How can a protein grip a surface that combines oily side chains, exposed backbone and scattered charges? That is the problem posed by the FeoA-like domain-containing ferrous iron transporter protein from Clostridia, where helices meet isoleucine-rich strands. Our binder is a nanobody.

Target sequence: MQALSTAAPGKVYTIKWMFGLPEVLDIIRNCQIEEGSEIRVFEKFNGGLIIGNKHKRIAISDDAAARIQV

Starting nanobody: QVQLVESGGGLVQAGGSLRLSCAASGLTLEDHNAAWFRRAPGKEREFVAAISPDGSFTYYADSVKGRFTISRDHAKNTVSLQMNSLRPEDTAVYYCAAAWKKPFILFIEPDDYRYWGQGTRVTVSA

Here is the predicted structure of the unmutated complex.
């Protein structure tokens, strides 16, 4: 298990657990990204990651990614 | 009653620069994620750049990284795109878009943006 912020680009992970403020978690869940979901890391850039699934991609900050365990 | 109005488009030679501006009325951009998208002839809208409400989190498409800079001015209620080292493939209609602020998140898909401008045309000649 590792923080999403340390994930490798091009790989698929299963979200195991998410920590943080409820409003941040709700935003991520509204993008159909939640515990048990498979997500792909498309890119890491200075300050964040592009993550997604077959439905949607979003940019998340390193701070938010540190609170997601995969 | 919300309006986003782009300006600054035009014709420019390759290697040149343009600065696009997006002025908002009926909403406060300080409370929004803002982005630029573009549509080249015969293509779908593609993501160019996005900026968080406080300006601290930005993301650029690979095709423009290092050449374009998104910025915001909350006093003027505007978002700008500085475009340097322009290439013919940058030719497109450029659209400003806004979505209600989400901490830690930047939206990169067009469907996530609620408000859109009419666009400003940029033509880069060889």
């Amino acid at each position: 298990m590792q923080a999403l912020s340390t994930a490798a680009p091009g790989k698929v992970y299963t979200i195991k657990w998410m920590f943080g403020l409820p409003e941040v978690l709700d935003i991520i869940r509204n993008c159909q990204i939640e515990e048990g979901s498979e997500i792909r890391v498309f890119e890491k850039f200075n300050g964040g990651l592009i993550i997604g699934n077959k439905h949607k991609r979003i940019a998340i900050s390193d701070d938010a990614a540190a609170r997601i365990q995969v | 009653q919300v309006q986003l109005v782009e300006s600054g488009g035009g014709l420019v030679q390759a290697g040149g620069s343009l600065r696009l501006s997006c002025a908002a009325s009926g909403l406060t951009l300080e409370d929004h994620n803002a982005a630029w998208f573009r549509r080249a002839p015969g293509k779908e809208r593609e993501f160019v750049a996005a900026i968080s409400p406080d300006g601290s989190f930005t993301y650029y498409a690979d095709s423009v990284k290092g050449r374009f800079t998104i910025s915001r001015d909350h006093a003027k209620n505007t978002v700008s795109l500085q475009m340097n080292s322009l290439r013919p493939e940058d030719t497109a209609v450029y659209y400003c878009a806004a979505a209600w602020k989400k901490p830690f998140i930047l939206f990169i898909e067009p469907d996530d943006y609620r408000y859109w401008g009419q666009g400003t045309r940029v033509t880069v000649s060889a």

All structures and binding effects here are computed, not measured, and may be mistaken. Numbering runs sequentially along each chain, without an antibody scheme.

Initially, the nanobody's CDR3 loop hydrogen-bonds to the backbone of target Ala59 and Ser61, while its CDR2 loop rests against target Phe45. Each round swaps residues in the template, the best nanobody so far.

## Round 1: Position 108

Problem: Binder Ile108 touches target Ile50 and Arg57. What follows from changing isoleucine 108 to valine?

Solution: The variant ranks about level with the template, which stays. Valine keeps target Arg57 but loses Ile50, suggesting that this particular contact contributes little.

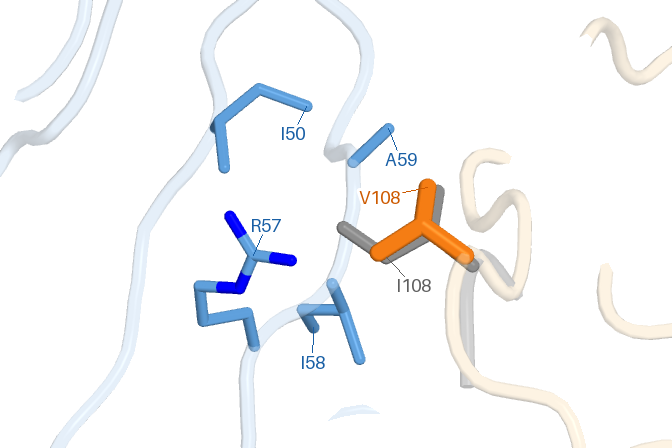
Isoleucine 108 to valine, with the old side chain gray, the new one orange, and target residues including Ile50 and Arg57 blue. Each close-up shows one of several predicted models, with close polar atoms joined by dashes; the description keeps to bonds found in a majority of the models.

## Round 2: Positions 105 and 106

Problem: Binder Ile105 lies against target Ile58 and Ile60, and binder Leu106 pairs backbones with target Ala59. What about isoleucine 105 to threonine with leucine 106 to aspartate?

Solution: The pair scores far below the template and cannot be placed reliably. Polar groups are probably costly to bury here, though neither swap is tested alone.

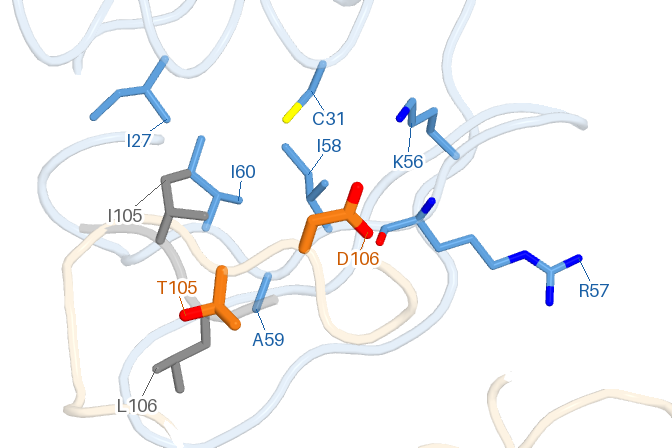
Isoleucine 105 to threonine and leucine 106 to aspartate, near target Ile58, Ala59 and Ile60.

## Round 3: Positions 104 and 105

Problem: Binder Phe104 touches target Val24 and Ala64 and bonds to Ser61's backbone; binder Ile105 meets target Ile58 and Ile60. How does phenylalanine 104 to glycine fare with isoleucine 105 to tryptophan?

Solution: This design ranks far higher and becomes the template. Glycine keeps the backbone bond, while tryptophan reaches target Ile28, Ile51, Ile58, Ile60 and Ile68. Binder Phe107 gains target Ile58, binder Glu109 forms a salt bridge with target Lys56, and binder Pro103 leaves target Ile27. The broad indole plausibly fills a hydrophobic pocket while glycine makes room, but the credit belongs to the pair.

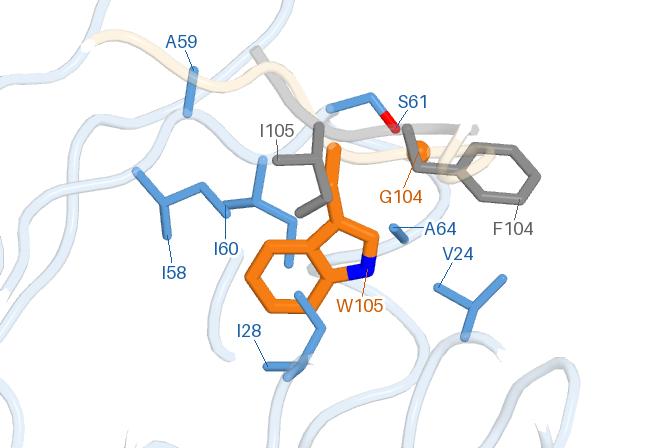
Phenylalanine 104 to glycine and isoleucine 105 to tryptophan, with target Ile28, Ile58, Ile60 and Ser61.

## Round 4: Positions 105 and 107

Problem: Binder Trp105 occupies that isoleucine pocket, and binder Phe107 touches target Ile58. What comes of tryptophan 105 to isoleucine plus phenylalanine 107 to proline?

Solution: By the model, the variant is less likely to bind. Isoleucine meets target Ile28, Cys31 and Ile58 but misses Ile51, Ile60 and Ile68, and proline makes no lasting contact. Reduced packing at either position could be responsible.

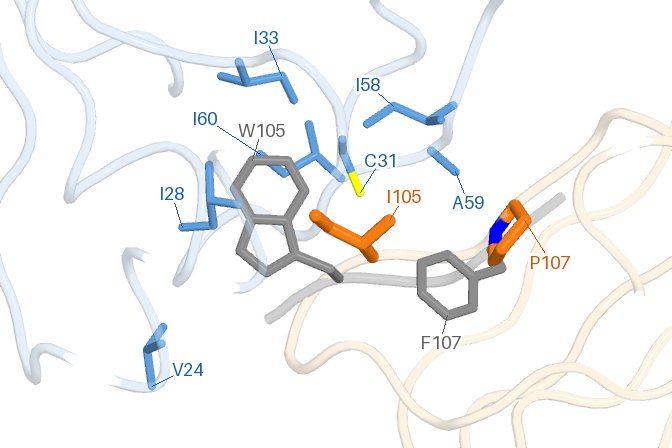
Tryptophan 105 to isoleucine and phenylalanine 107 to proline, beside target Ile28, Cys31 and Ile58.

## Round 5: Position 104

Problem: Binder Gly104 holds target Ser61 through a backbone hydrogen bond. What does glycine 104 to aspartate do?

Solution: It is predicted to be severely damaging, and no dependable binding geometry emerges. Added bulk, charge or lost backbone freedom may be the cause.

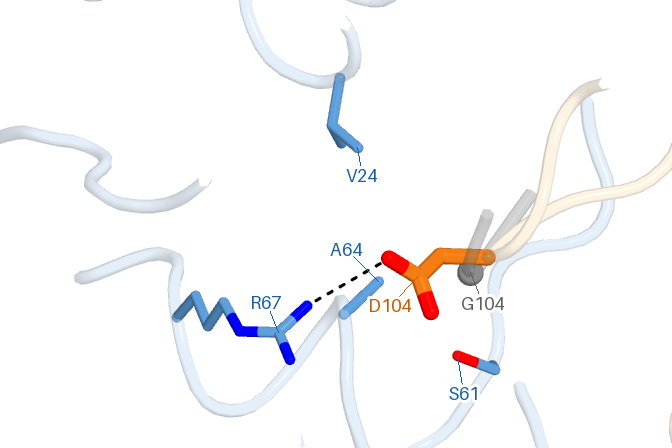
Glycine 104 to aspartate, near target Ser61, Ala64 and Arg67.

## Round 6: Positions 104 and 106

Problem: Binder Gly104 and Leu106 bond to the backbone of target Ser61 and Ala59, respectively. Where does glycine 104 to tyrosine with leucine 106 to phenylalanine rank?

Solution: It ranks far lower, and the complex is uncertain. Two extra rings flanking the binder's tryptophan may crowd the backbone pairing.

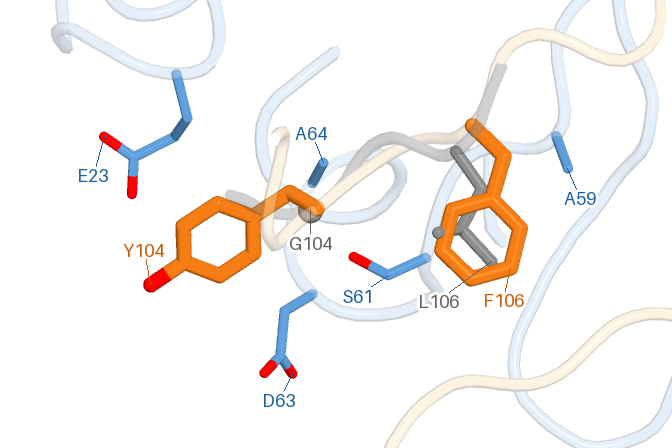
Glycine 104 to tyrosine and leucine 106 to phenylalanine, with target Ala59, Ser61 and Ala64.

## Round 7: Positions 108 and 109

Problem: Binder Ile108 touches target Ile50 and Arg57; binder Glu109 pairs with target Lys56 and bonds to Arg57's backbone. What happens with isoleucine 108 to valine and glutamate 109 to threonine?

Solution: The design scores far below the template, without a trustworthy placement. Because valine was tolerated in the starting design, suspicion falls on threonine, which is short and cannot form a salt bridge.

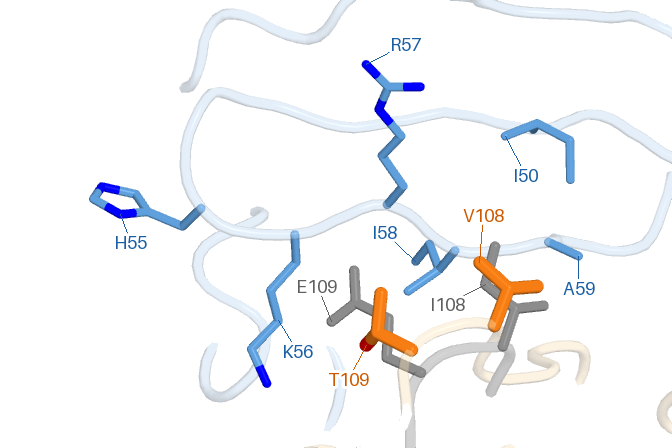
Isoleucine 108 to valine and glutamate 109 to threonine, beside target Ile50, Lys56 and Arg57.

## Round 8: Positions 104 and 106

Problem: Return to the binder residues paired with target Ser61 and Ala59. How do glycine 104 to threonine and leucine 106 to valine fare together?

Solution: The model finds binding much less likely and settles on no clear arrangement. Beta-branched residues generally suit strands, but branching so near the backbone may obstruct this close approach.

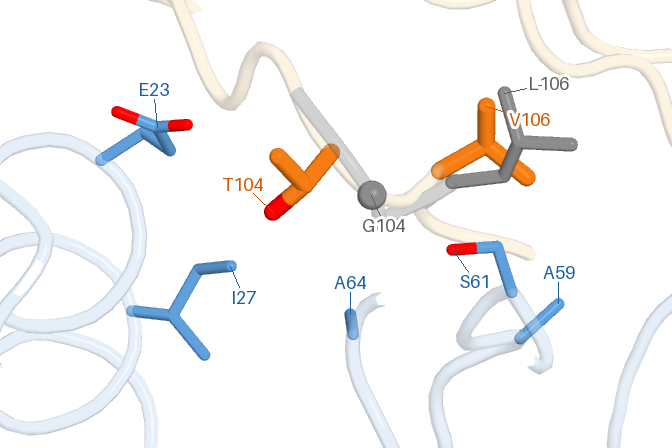
Glycine 104 to threonine and leucine 106 to valine, near target Ala59 and Ser61.

## Round 9: Positions 104 and 107

Problem: Binder Gly104 bonds to target Ser61, and binder Phe107 leans on target Ile58. What of glycine 104 to glutamate with phenylalanine 107 to leucine?

Solution: Together they are predicted to be highly damaging. The modelled complex is too uncertain for contacts to explain why.

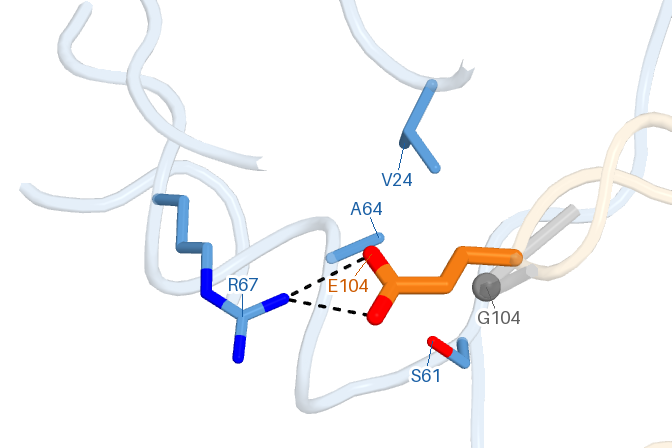
Glycine 104 to glutamate, with target Val24, Ser61, Ala64 and Arg67.

## Round 10: Position 59

Problem: In CDR2, binder Tyr59 lies against target Glu43, Phe45 and Ile50 and hydrogen-bonds to that glutamate. What is the effect of tyrosine 59 to methionine?

Solution: The variant ranks far lower and has no reliable docked position. Methionine is hydrophobic but lacks the ring and hydroxyl, so either or both probably matter.

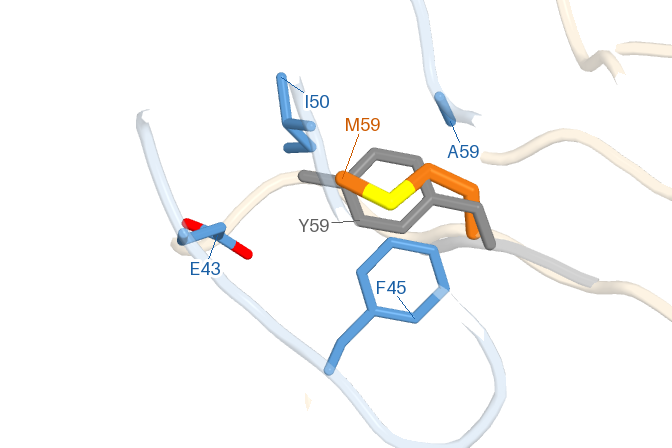
Tyrosine 59 to methionine, beside target Glu43, Phe45 and Ile50.

## Round 11: Positions 100 and 105

Problem: Binder Trp100 makes no persistent target contact, whereas Trp105 sits in the pocket. What follows from tryptophan 100 to arginine with tryptophan 105 to isoleucine?

Solution: The result scores far below the template. Arginine finds no steady partner, isoleucine reaches only target Ile27, Ile58 and Ile60, and binder Glu109 loses its salt bridge. An underfilled pocket is a likely cause, although arginine could also disturb the loop.

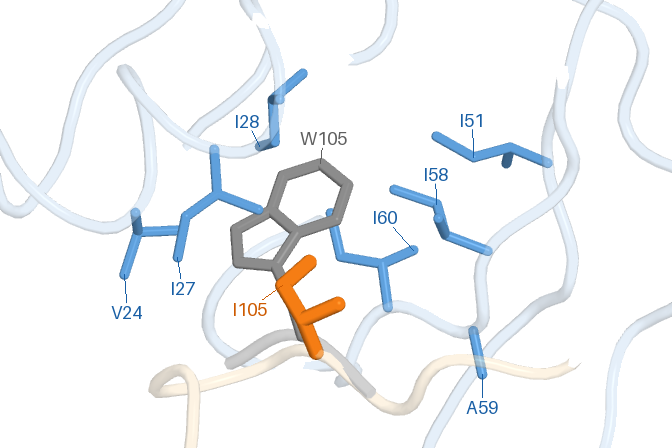
Tryptophan 105 to isoleucine, among target Ile27, Ile51, Ile58 and Ile60.

## Round 12: Position 104

Problem: Binder Gly104 offers target Ser61 only backbone. What does glycine 104 to glutamate do on its own?

Solution: Binding becomes much less likely, by the model. Glutamate touches target Ala64 and forms a salt bridge with Arg67, but binder Trp105 loses target Ile51 and Ile68. The new charge pair apparently cannot repay a less well seated tryptophan.

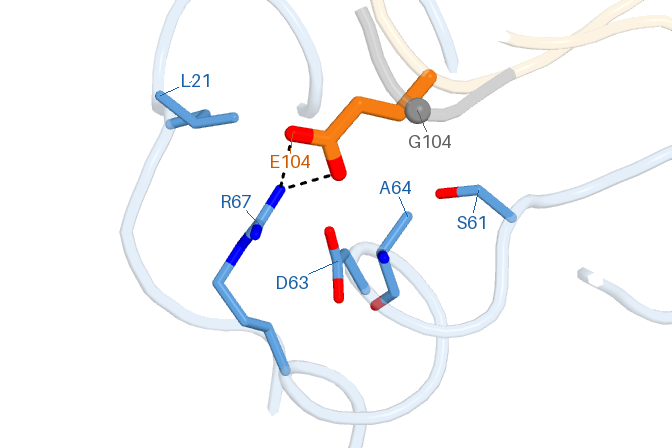
Glycine 104 to glutamate, near target Ser61, Ala64 and Arg67.

## Round 13: Position 102

Problem: Binder Lys102 rests on Ile27 in a target helix. How does lysine 102 to glutamine compare?

Solution: It scores above the template and is carried forward. Glutamine touches the same isoleucine, so contacts alone do not explain the gain. Removing a charge beside an oily surface may help.

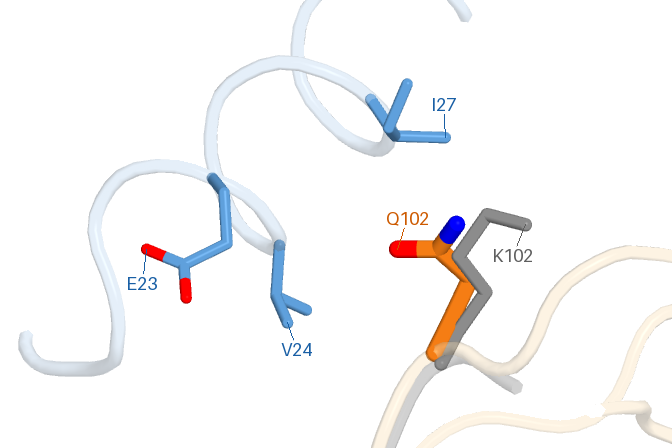
Lysine 102 to glutamine, with target Glu23, Val24 and Ile27.

## Round 14: Positions 105 and 109

Problem: Binder Trp105 fills the pocket, while binder Glu109 holds target Lys56 and Arg57. What about tryptophan 105 to leucine with glutamate 109 to aspartate?

Solution: This pair ranks far lower. Leucine contacts only target Ile27, Ile58 and Ile60, and aspartate just grazes target Lys56. Binder Ile108 also loses target Ile50 and Ile58. Both replacements keep their general chemistry but seem to lack reach.

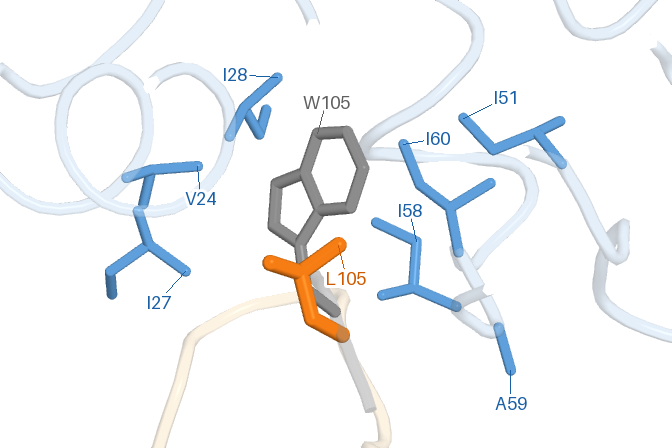
Tryptophan 105 to leucine, among target Ile27, Ile51, Ile58 and Ile60.

## Round 15: Position 104

Problem: Binder Gly104 bonds to target Ser61 near hydrophobic helix surfaces. What happens on changing glycine 104 to isoleucine?

Solution: The swap is predicted to be strongly damaging. Isoleucine gains target Ile28 and Ala64, but binder Gln102 leaves target Ile27, and binder Trp105 trades target Ile51 and Ile68 for Cys31. Glutamate costs the same pocket contacts, which points to bulk more than charge.

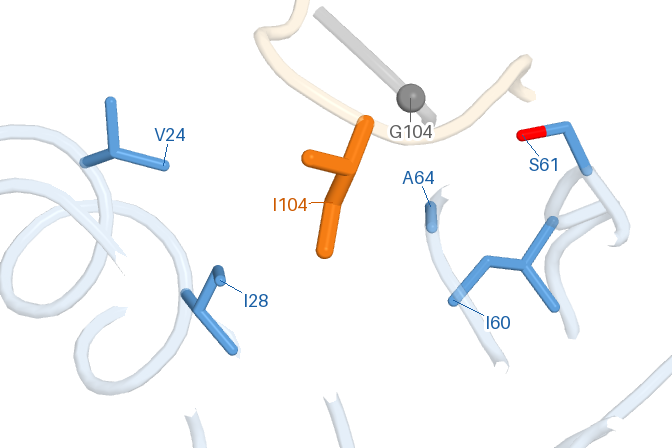
Glycine 104 to isoleucine, beside target Ile28, Ser61 and Ala64.

## Round 16: Position 57

Problem: Binder Phe57 in CDR2 nestles against target Phe45, Ala59, Ile60 and Ser61. Where does phenylalanine 57 to tyrosine land?

Solution: It scores far below the template. Tyrosine adds hydrogen bonds to the backbone of target Ile60 and Ser61 but loses Ala59. Binder Tyr59 stops packing against target Glu43, and binder Glu109 loses its salt bridge. Accommodating the hydroxyl may shift the wider interface.

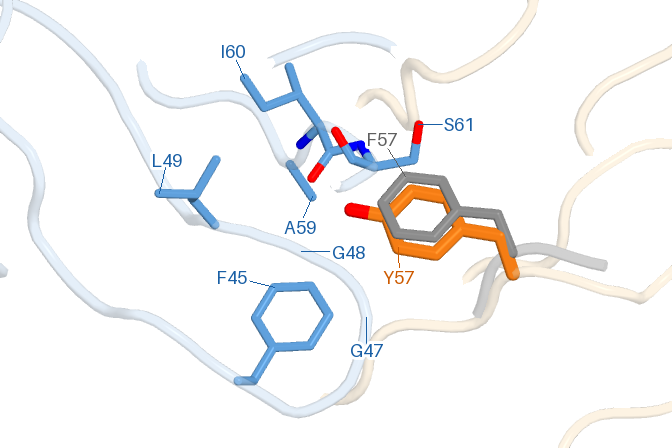
Phenylalanine 57 to tyrosine, with target Phe45, Ala59, Ile60 and Ser61.

## Round 17: Position 102

Problem: Binder Gln102 touches target Ile27. What does glutamine 102 to leucine bring?

Solution: The swap is predicted to be advantageous and joins the template. Leucine covers target Val24 as well as Ile27, and its nonpolar side chain probably suits this helix face better than an amide.

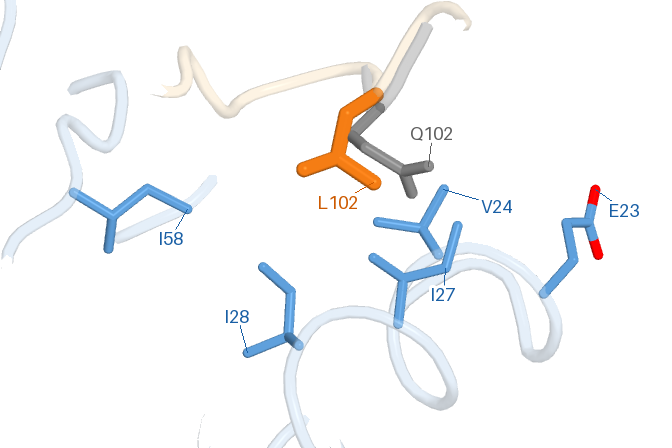
Glutamine 102 to leucine, near target Val24 and Ile27.

## What the target asks for

The best design overall comes from round 17 and ranks far higher than the start. It carries lysine 102 to leucine, phenylalanine 104 to glycine and isoleucine 105 to tryptophan.

Final nanobody: QVQLVESGGGLVQAGGSLRLSCAASGLTLEDHNAAWFRRAPGKEREFVAAISPDGSFTYYADSVKGRFTISRDHAKNTVSLQMNSLRPEDTAVYYCAAAWKLPGWLFIEPDDYRYWGQGTRVTVSA

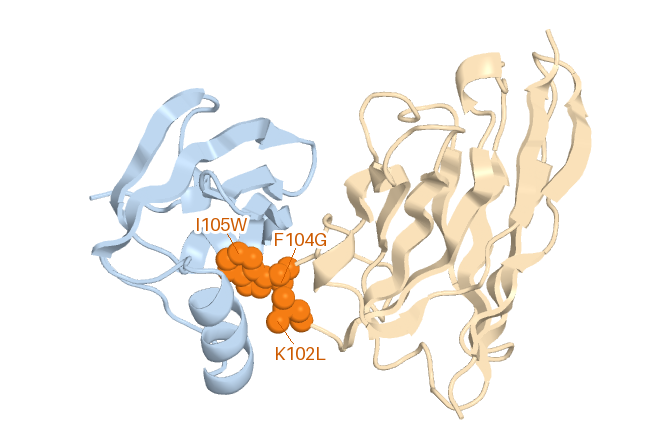
The whole final complex, with the target pale blue, the binder pale orange, and side chains that differ from the start as orange spheres.

In the binder's CDR3, the predictions favor tryptophan at 105 to fill the isoleucine pocket, glycine beside it at 104, and backbone bonds from 104 and 106 to target Ser61 and Ala59. They prefer nonpolar leucine at 102 against the helix and, less certainly, glutamate at 109 to reach target Lys56. In CDR2, they favor the aromatic Phe57 and Tyr59 around target Phe45, with a hydroxyl only at 59.

They disfavor a side chain at binder position 104 next to the tryptophan and, on the evidence of paired swaps, smaller residues at 105 or 109. Above all, the predictions favor keeping the hydrophobic packing seated over adding a salt bridge or hydrogen bond that disturbs it.